# Substitutions in an antibody Fv against a UspA domain-containing protein

The target is a UspA domain-containing protein from Pasteurellaceae.

Target sequence: MTKQQSQKKKVQLNIANMHVLSQLTAAHKATMACARLGLTVLHVRLDGSVPTLEVQHNALTQKWLDTDKAFVYSHMHDATEQLISTAQRMLASCRIIFSFPRSETIH

Starting Fv, numbered sequentially along each chain: VH: QVQLVQSGGGVVQPRRSLRLSCAASGFTFDSYSMHWVRQAPGKGLEWVAVIRYRRGSTYYADSVKGRFTVSRDNSKNTLYLQMNSLRAEDTSVYYCARLGFLPTPSGESKLVFDTWGQGTLVTVSS VL: QPVLTQPPSASGSPGQRVTISCSGSSSNPGHDYINWYQQLPGTAPKLLIYSNDNRPSGVPDRFSGSKSGTSASLAISGLQSEDEAVYYCAALDFSGTVYMVFGGGTKLTVL

A model of the two together, with the target as the first chain:
């Protein structure tokens, strides 16, 4: 190893980016946890208190609803006027959300 | 109009029992999660219990777990709170509240306590 | 257990603007969505602001809400004597041991 190669600068932490770097680390761990559970991560957002991972609704997320591990917090009509519910739970210190079509009778 | 009308409060001795009622009207009662929230004299709001729609799952604050039971009679549109083994620190105004969804300008509806009962005073004293 | 922190009191003169803060936990995403309640003496709480910045029908537009990071704020402009009340912030709490959490309340005095 030449003397010049040993002088490569390490990437210096920018204090302004520490919150984002912390969230990226948490999101990475949560994505791995989702993968181990067979959940498909569609989007990751860093605009809240902890990272939010949107996953595809499947049988496991339905079981979370059925056993009260996840809660619907929002409803919205999509571009086709379909009522879409969004639910959330915590997993690996991150917020996991998933959306599914809903009949109009549940609040 | 959506209304929650409460009854069943009063003065009771420690270790005795009391049941509160909350009569609902103006909405499809069995489709909503219903909550109890209390407020000790001169103090803030404290969440007590919930009974969910559909399956009727119940959850309780640690301060009342094992002593209080929330229930509902969907045929009478009535929410109940059975309070056993009452203590002086249970003295409060008890409110029932509906957890519902309110629309936002984006078209998204958000979860919130949108309707409260008038409150009923429970006093636990020797 | 994560809590919502409010100042115990606030004051302002008629016509002025007052703000009331509410600090939540950075680890509880239910605290990303803050609701505000007004409680006049001897009455039940009344919903004032939901999901940080939305007003229900019938609430005057001089009441507004905002949120930045873990800090939410209720602003009351054009302060009136009937605004004298206790104001609570609240959130759903999905951390496991309680379902809902309230701030300690802020007693607003109109001078």
């Amino acid at each position: 190893m030449t003397k010049q190669q040993s002088q490569k600068k390490k990437v210096q932490l920018n204090i302004a980016n520490m919150h984002v770097l912390s969230q990226l680390t948490a999101a990475h761990k949560a994505t791995m946890a989702c993968a181990r559970l067979g959940l498909t991560v569609l989007h990751v957002r860093l605009d809240g208190s902890v990272p939010t991972l949107e996953v595809q609704h499947n049988a496991l997320t339905q079981k979370w609803l059925d056993t009260d591990k996840a809660f619907v917090y929002s409803h919205m009509h999509d571009a086709t006027e379909q009522l879409i519910s969004t639910a959330q739970r915590m997993l690996a210190s991150c917020r996991i959300i998933f959306s599914f079509p809903r009949s109009e009778t549940i609040h | 109009q959506v209304q929650l009308v409460q009854s069943g409060g009063g003065v009771v001795q420690p270790r005795r029992s009391l049941r509160l009622s909350c009569a609902a009207s103006g909405f499809t009662f069995d489709s909503y999660s219903m909550h109890w929230v209390r407020q000790a004299p001169g103090k803030g709001l404290e969440w007590v219990a919930v009974i969910r729609y559909r399956r009727g799952s119940t959850y309780y604050a640690d301060s009342v777990k094992g002593r209080f039971t929330v229930s509902r009679d969907n045929s009478k549109n009535t929410l109940y709170l059975q309070m056993n083994s009452l203590r002086a620190e249970d003295t409060s105004v008890y409110y029932c509240a509906r957890l519902g969804f309110l629309p936002t300008p984006s078209g998204e509806s958000k979860l919130v306590f949108d309707t409260w009962g008038q409150g009923t005073l429970v006093t636990v004293s020797s | 257990q994560p809590v919502l922190t409010q100042p115990p009191s606030a004051s302002g003169s008629p016509g002025q603007r007052v703000t009331i803060s509410c600090s939540g936990s950075s680890s509880n995403p239910g605290h990303d969505y803050i609701n505000w309640y007004q409680q006049l003496p001897g009455t039940a709480p009344k919903l004032l602001i939901y999901s940080n910045d939305n007003r229900p029908s019938g609430v005057p537009d001089r009441f507004s809400g905002s949120k930045s990071g873990t800090s939410a704020s209720l602003a009351i402009s054009g302060l009136q004597s009937e605004d004298e009340a206790v104001y609570y912030c609240a959130a759903l709490d999905f951390s496991g041991t309680v379902y809902m959490v309230f701030g300690g309340g802020t007693k607003l005095t109109v001078l």

All structures here are predictions, and each verdict on binding is computed from the modelled interface rather than measured.

## 1. Heavy-chain G107N, S109G and L111Y

This variant is predicted to weaken binding greatly compared with the starting design, which remains the current lead. In the lead's CDR-H3, heavy-chain Ser109 and Leu111 make backbone-to-backbone hydrogen bonds with target His75 and Tyr73, and Leu111 also packs against Tyr73. Heavy-chain Gly107 only grazes the target. The substitutions may disturb the loop shape that aligns these backbones, but the variant has no reliable modelled pose to show this.

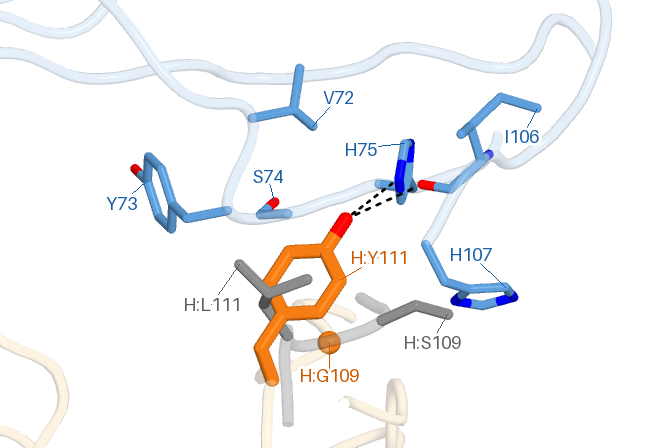
Heavy-chain L111Y and S109G near target Tyr73, Ser74 and His75, with old side chains in gray, new ones in orange and target residues in blue. These views use one predicted model apiece and draw its polar contacts as dashes; the text counts only contacts that most of the models share.

## 2. Heavy-chain R54F and F101L

The pair underperforms in silico and is dropped. Heavy-chain Arg54, in CDR-H2, merely brushes target Ile106, whereas Phe101, in CDR-H3, lies against target Val72 through His75 and His107. Leucine keeps the hydrophobic character but lacks the broad aromatic face. That is a plausible cause, although the new pose is uncertain and R54F may contribute.

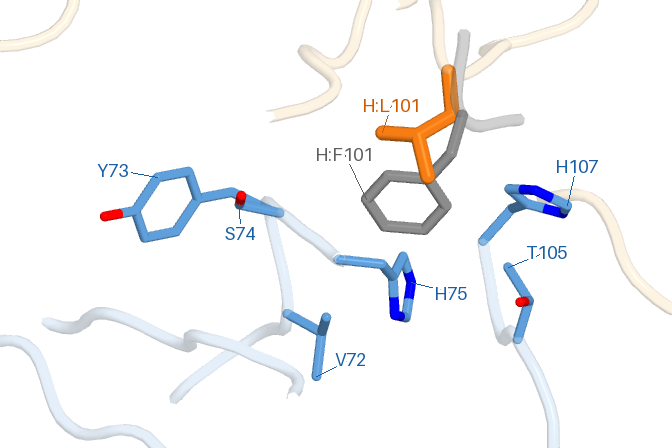
Heavy-chain F101L beside target Val72 through His75 and His107.

## 3. Heavy-chain L111W and light-chain F94G

Together these substitutions are expected to hurt badly, so the current lead stands. Tryptophan brings a bulky ring system to where heavy-chain Leu111 meets target Tyr73. Glycine removes the light-chain CDR-L3 ring that rests on target Phe71 and Gln88. Either crowding or lost packing could be responsible, and no dependable pose distinguishes them.

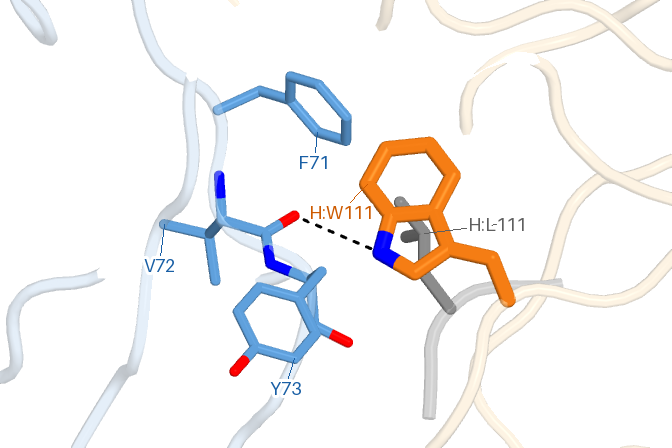
Heavy-chain L111W with target Phe71, Val72 and Tyr73.

## 4. Heavy-chain F101A and L111R

A large destabilization of the complex is predicted, and neither substitution is kept. Alanine strips the ring from heavy-chain position 101, while arginine puts a charge where leucine packed on target Tyr73. The model cannot place this variant with confidence, but losing both hydrophobic contacts with the same target strand is a reasonable explanation.

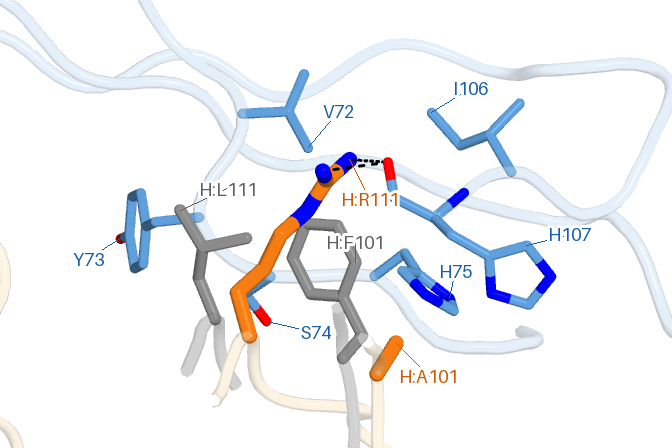
Heavy-chain L111R and F101A near target Val72 through His75, Ile106 and His107.

## 5. Heavy-chain Y32F, R52L and F101V

This variant severely underperforms in silico and is set aside. Heavy-chain Tyr32, which packs on target His107 from CDR-H1, loses only its hydroxyl. Leucine at heavy-chain position 52 cannot reproduce arginine's salt bridge to target Asp68, and valine offers far less surface than Phe101. The last two look more disruptive, though without a trustworthy pose their shares are unknown.

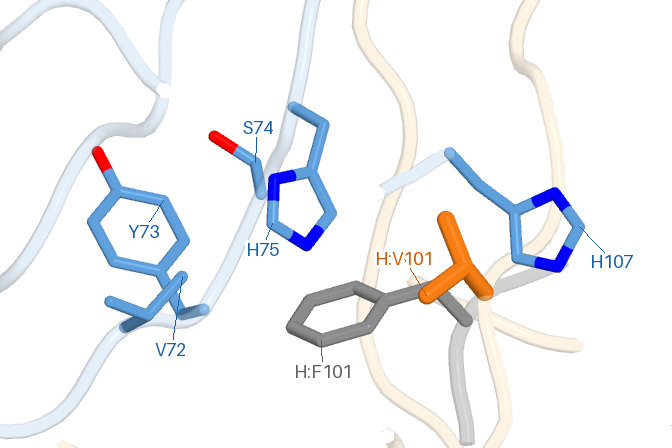
Heavy-chain F101V against target Val72 through His75 and His107.

## 6. Heavy-chain K110L

K110L is predicted to strengthen binding, and the variant becomes the current lead. Lysine and leucine both make only glancing contact with target Tyr73 and Ser74, so direct packing does not explain the gain. Elsewhere, heavy-chain Arg55 forms a new salt bridge with target Asp68. Leucine may also steady CDR-H3 between the backbone-bonded residues 109 and 111, but that is an inference.

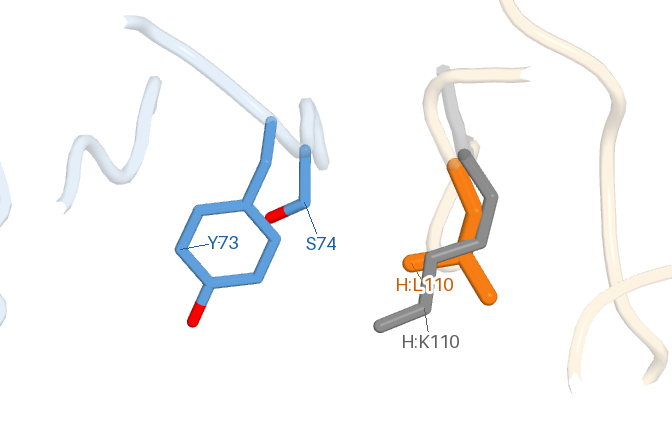
Heavy-chain K110L next to target Tyr73 and Ser74.

## 7. Light-chain G30A and S95T

The two substitutions outperform the current lead in silico, and both are carried forward. Light-chain position 30, in CDR-L1, has no lasting target contact before or after. In CDR-L3, Ser95 has none either, while threonine just reaches target Met90. Its added methyl group may suit methionine, and alanine may stiffen CDR-L1, but neither effect is isolated.

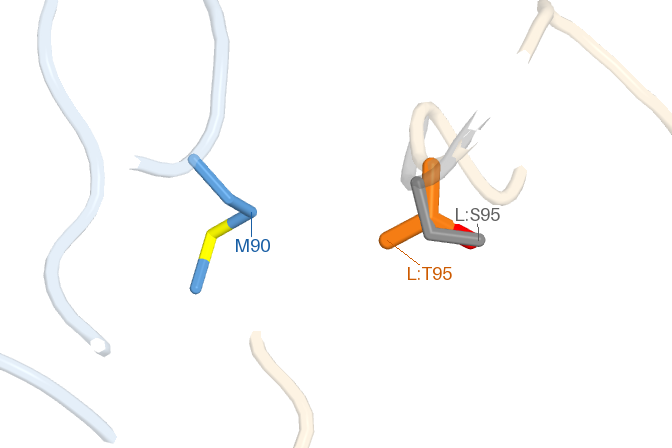
Light-chain S95T with target Met90.

## 8. Light-chain Y99R

Predicted binding is essentially unchanged, and the current lead is retained. Neither tyrosine nor arginine at this CDR-L3 position engages the target steadily, which probably explains why exchanging a ring for a charge matters so little.

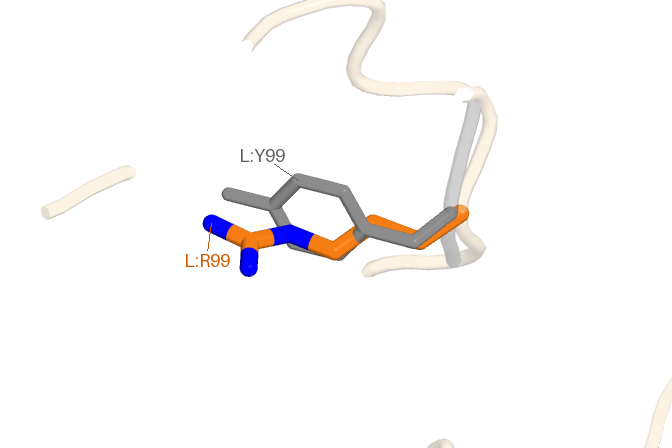
Light-chain Y99R, with no target residue near enough to draw.

## 9. Light-chain T97Y

This variant performs about as well as the current lead in silico and is not adopted. Light-chain Thr97, in CDR-L3, skims target Phe71, and the tyrosine makes no persistent contact. An aromatic ring introduced near another does not necessarily stack on it.

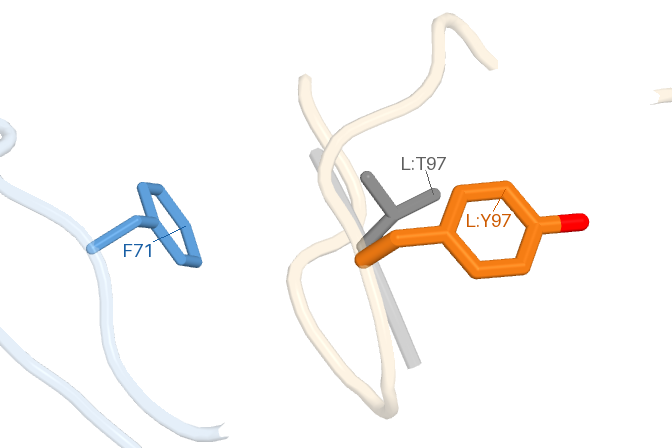
Light-chain T97Y and target Phe71.

## 10. Heavy-chain S33G, R52H and L111G

The combination is predicted to destabilize the complex markedly and is discarded. Heavy-chain Ser33 has no steady target contact to lose. Histidine, shorter than arginine and mostly uncharged, is a poor partner for a salt bridge to target Asp68. Glycine at heavy-chain position 111 removes the side chain that packs on target Tyr73 and may loosen the loop. These remain chemical inferences, since no reliable pose emerges.

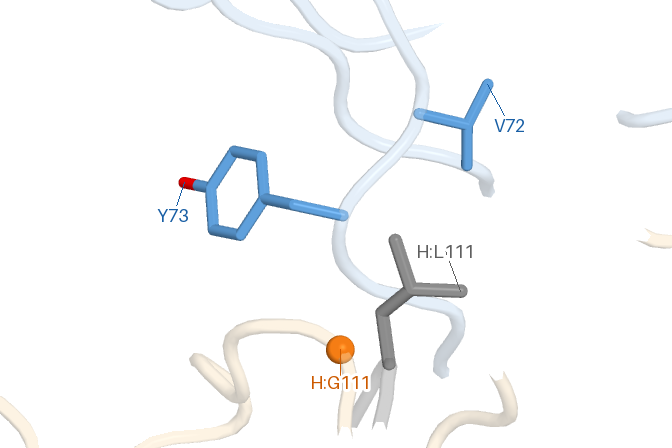
Heavy-chain L111G beside target Val72 and Tyr73.

## 11. Heavy-chain Y32H with light-chain V98I and Y99R

This set is expected to help, and the variant takes over as the current lead. Heavy-chain His32 packs on target His107 as tyrosine did, and light-chain Ile98 rests on target Phe71 as valine did. Light-chain Arg99 still makes no steady contact. Light-chain Thr95 now packs properly on target Met90, while heavy-chain Phe101 loses target Val72.

Because Y99R alone made little difference, the gain more likely involves the other two substitutions, perhaps through a closer fit. Their separate contributions are unresolved.

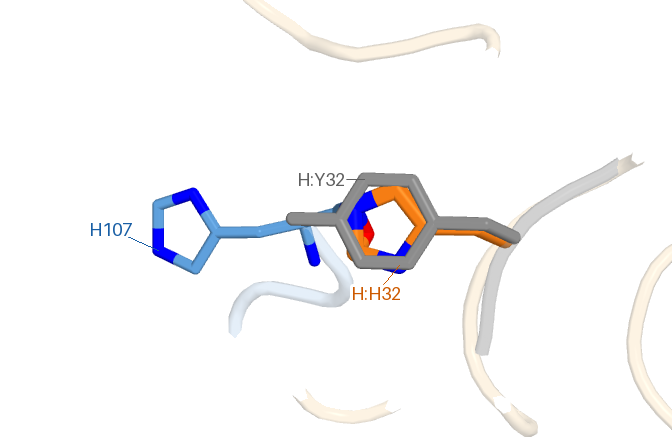
Heavy-chain Y32H against target His107.

## 12. Light-chain D32T

D32T is predicted to weaken binding sharply and is rejected. Light-chain Asp32, in CDR-L1, packs on target Gly48 and Ser49 and hydrogen-bonds to both the backbone and the side chain of Ser49. Threonine loses all of this and only brushes target Arg95.

Heavy-chain Phe101 and Leu110 pick up contacts, including a backbone hydrogen bond between Phe101 and target His107, but these apparently do not compensate. The carboxylate seems to grip this target loop in a way that a short, branched alcohol cannot.

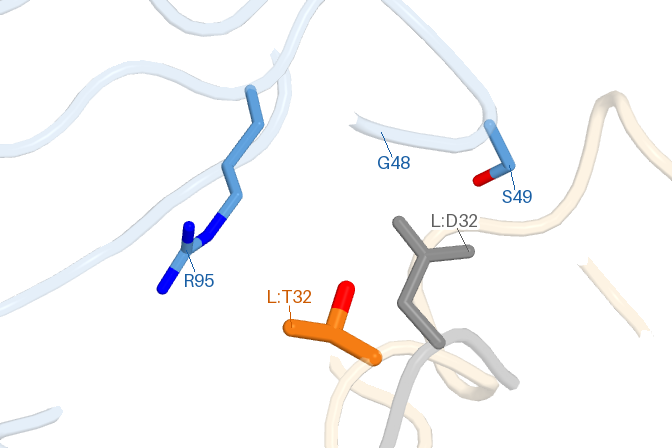
Light-chain D32T with target Gly48, Ser49 and Arg95.

## 13. Heavy-chain G107W

Tryptophan here is expected to hurt considerably, and the current lead keeps its glycine. Both residues hardly touch target His75 and Met76, so the added bulk buys no packing. Meanwhile, light-chain Phe94 exchanges target Arg89 and Met90 for Phe71 and Tyr73, and light-chain Pro29 loses target Arg95. Glycine may permit a CDR-H3 shape that seats the whole Fv well, though local contacts do not establish this.

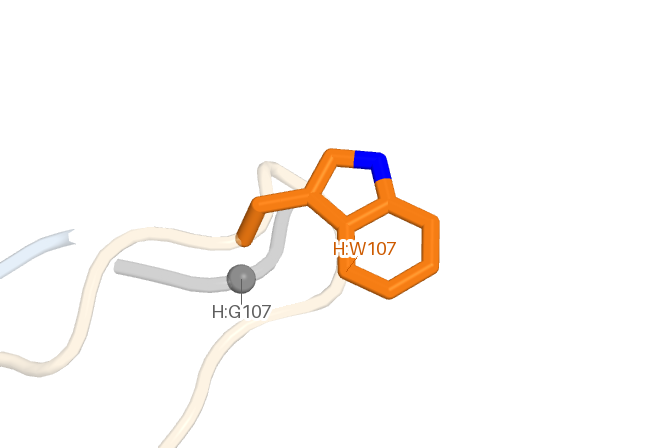
Heavy-chain G107W, with no target residue close enough to show.

## 14. Heavy-chain T28N and light-chain F94Y

The variant is roughly level with the current lead in silico, so neither substitution is taken up. Heavy-chain position 28 has no steady target contact in either form. Light-chain Phe94 packs on target Gln88, Arg89, Met90 and Arg95; tyrosine keeps Gln88 and Arg89 but trades the others for Phe71. Heavy-chain Ser33 gains a hydrogen bond to the backbone of target His107. The site appears to tolerate another aromatic ring, even with shifted contacts.

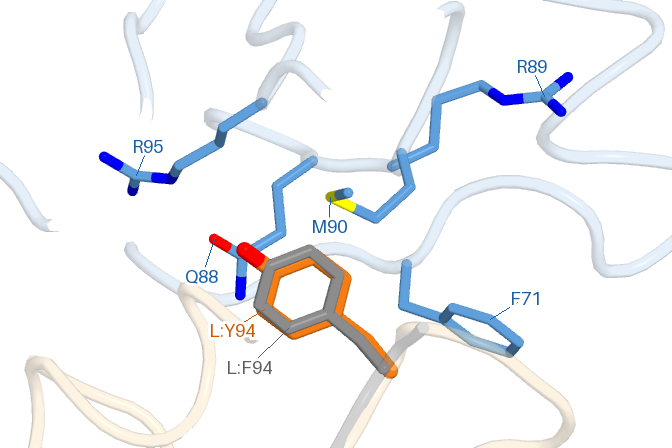
Light-chain F94Y among target Phe71, Gln88, Arg89, Met90 and Arg95.

## 15. Heavy-chain R52Y and light-chain N28Q

A much less stable complex is predicted, and the current lead is unchanged. Heavy-chain Tyr52 packs on target Asp68 but loses arginine's salt bridge and its contact with target Phe71. Heavy-chain Tyr59 also lets go of Asp68, and His32 of target His107.

Light-chain Gln28 gains a backbone hydrogen bond with target Ser49, which asparagine only grazed, and heavy-chain Ser57 and Phe101 add contacts. The disrupted network around Asp68 probably outweighs these gains, although R52Y is not tested alone.

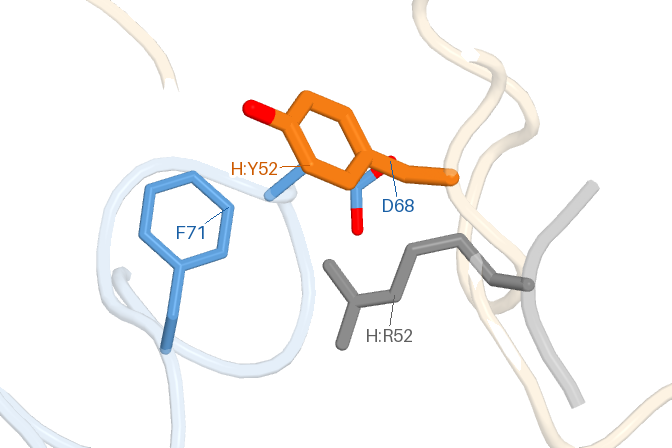
Heavy-chain R52Y with target Asp68 and Phe71.

## 16. Light-chain F94I

F94I underperforms in silico by a wide margin and is not kept. Isoleucine retains target Gln88 and Met90 and reaches Phe71, but loses Arg89 and Arg95. Heavy-chain His32 loses target His107 and Tyr59 loses target Asp68, despite new packing by heavy-chain Arg52, Phe101 and Leu111. The tolerated tyrosine also gives up Arg95, so that contact alone is unlikely to explain the result. A flat ring, perhaps lying against Arg89, seems to matter more than hydrophobicity alone.

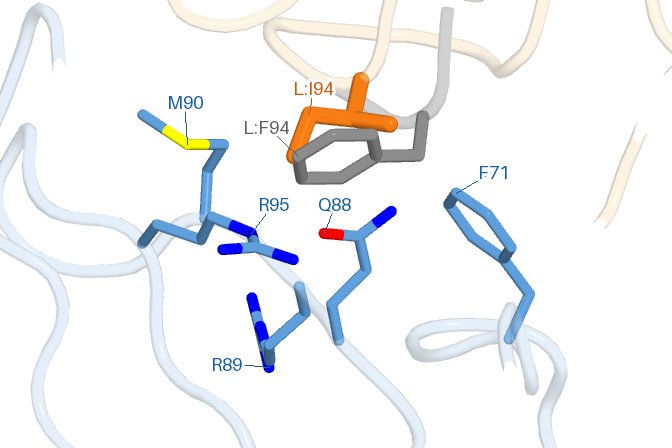
Light-chain F94I among target Phe71, Gln88, Arg89, Met90 and Arg95.

## The final design

The best design is variant 11, carrying heavy-chain Y32H and K110L and light-chain G30A, S95T, V98I and Y99R. Its interface is modelled with confidence, and it is predicted to bind far more strongly than the starting design.

Final sequence: VH: QVQLVQSGGGVVQPRRSLRLSCAASGFTFDSHSMHWVRQAPGKGLEWVAVIRYRRGSTYYADSVKGRFTVSRDNSKNTLYLQMNSLRAEDTSVYYCARLGFLPTPSGESLLVFDTWGQGTLVTVSS VL: QPVLTQPPSASGSPGQRVTISCSGSSSNPAHDYINWYQQLPGTAPKLLIYSNDNRPSGVPDRFSGSKSGTSASLAISGLQSEDEAVYYCAALDFTGTIRMVFGGGTKLTVL

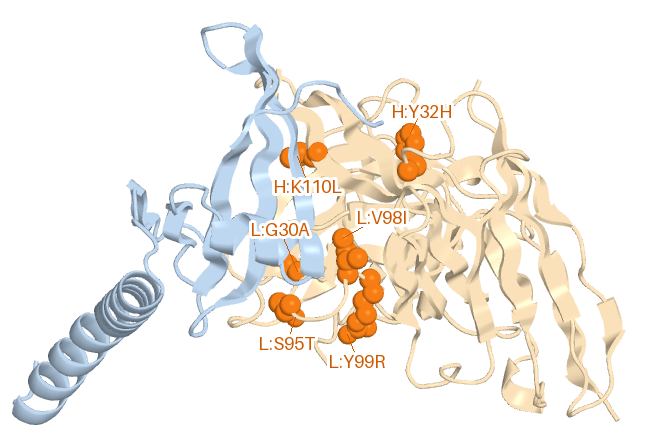
The final complex, with the target in pale blue, the binder in pale orange and side chains that differ from the start as orange spheres.

## What the predictions favor

Along target Tyr73 to His75, the predictions favor a CDR-H3 that pairs backbones through heavy-chain Ser109 and Leu111, hydrogen-bonds to Ser74 through Glu108, and packs with Phe101 and Leu111. At target Asp68, they favor positively charged heavy-chain Arg52, supported by the hydroxyls of Ser57 and Tyr59. Every variant replacing heavy-chain Arg52, Phe101 or Leu111 underperforms in silico, although each carries other substitutions too.

On the light chain, the preferences are aspartate at position 32 for target Ser49 and an aromatic ring at position 94 for the patch around target Gln88 and Arg89. Light-chain Pro29 packs on target Val50, Met90 and Arg95, and Tyr33 hydrogen-bonds to Arg95.

The predicted gains come from the margins of these anchors: heavy-chain Leu110 on its own and, within combinations, heavy-chain His32 against target His107, light-chain Thr95 against target Met90 and light-chain Ile98 against target Phe71. The predictions argue against threonine at light-chain position 32, isoleucine at light-chain position 94 and tryptophan in place of heavy-chain Gly107, and against trading an established anchor for scattered new contacts.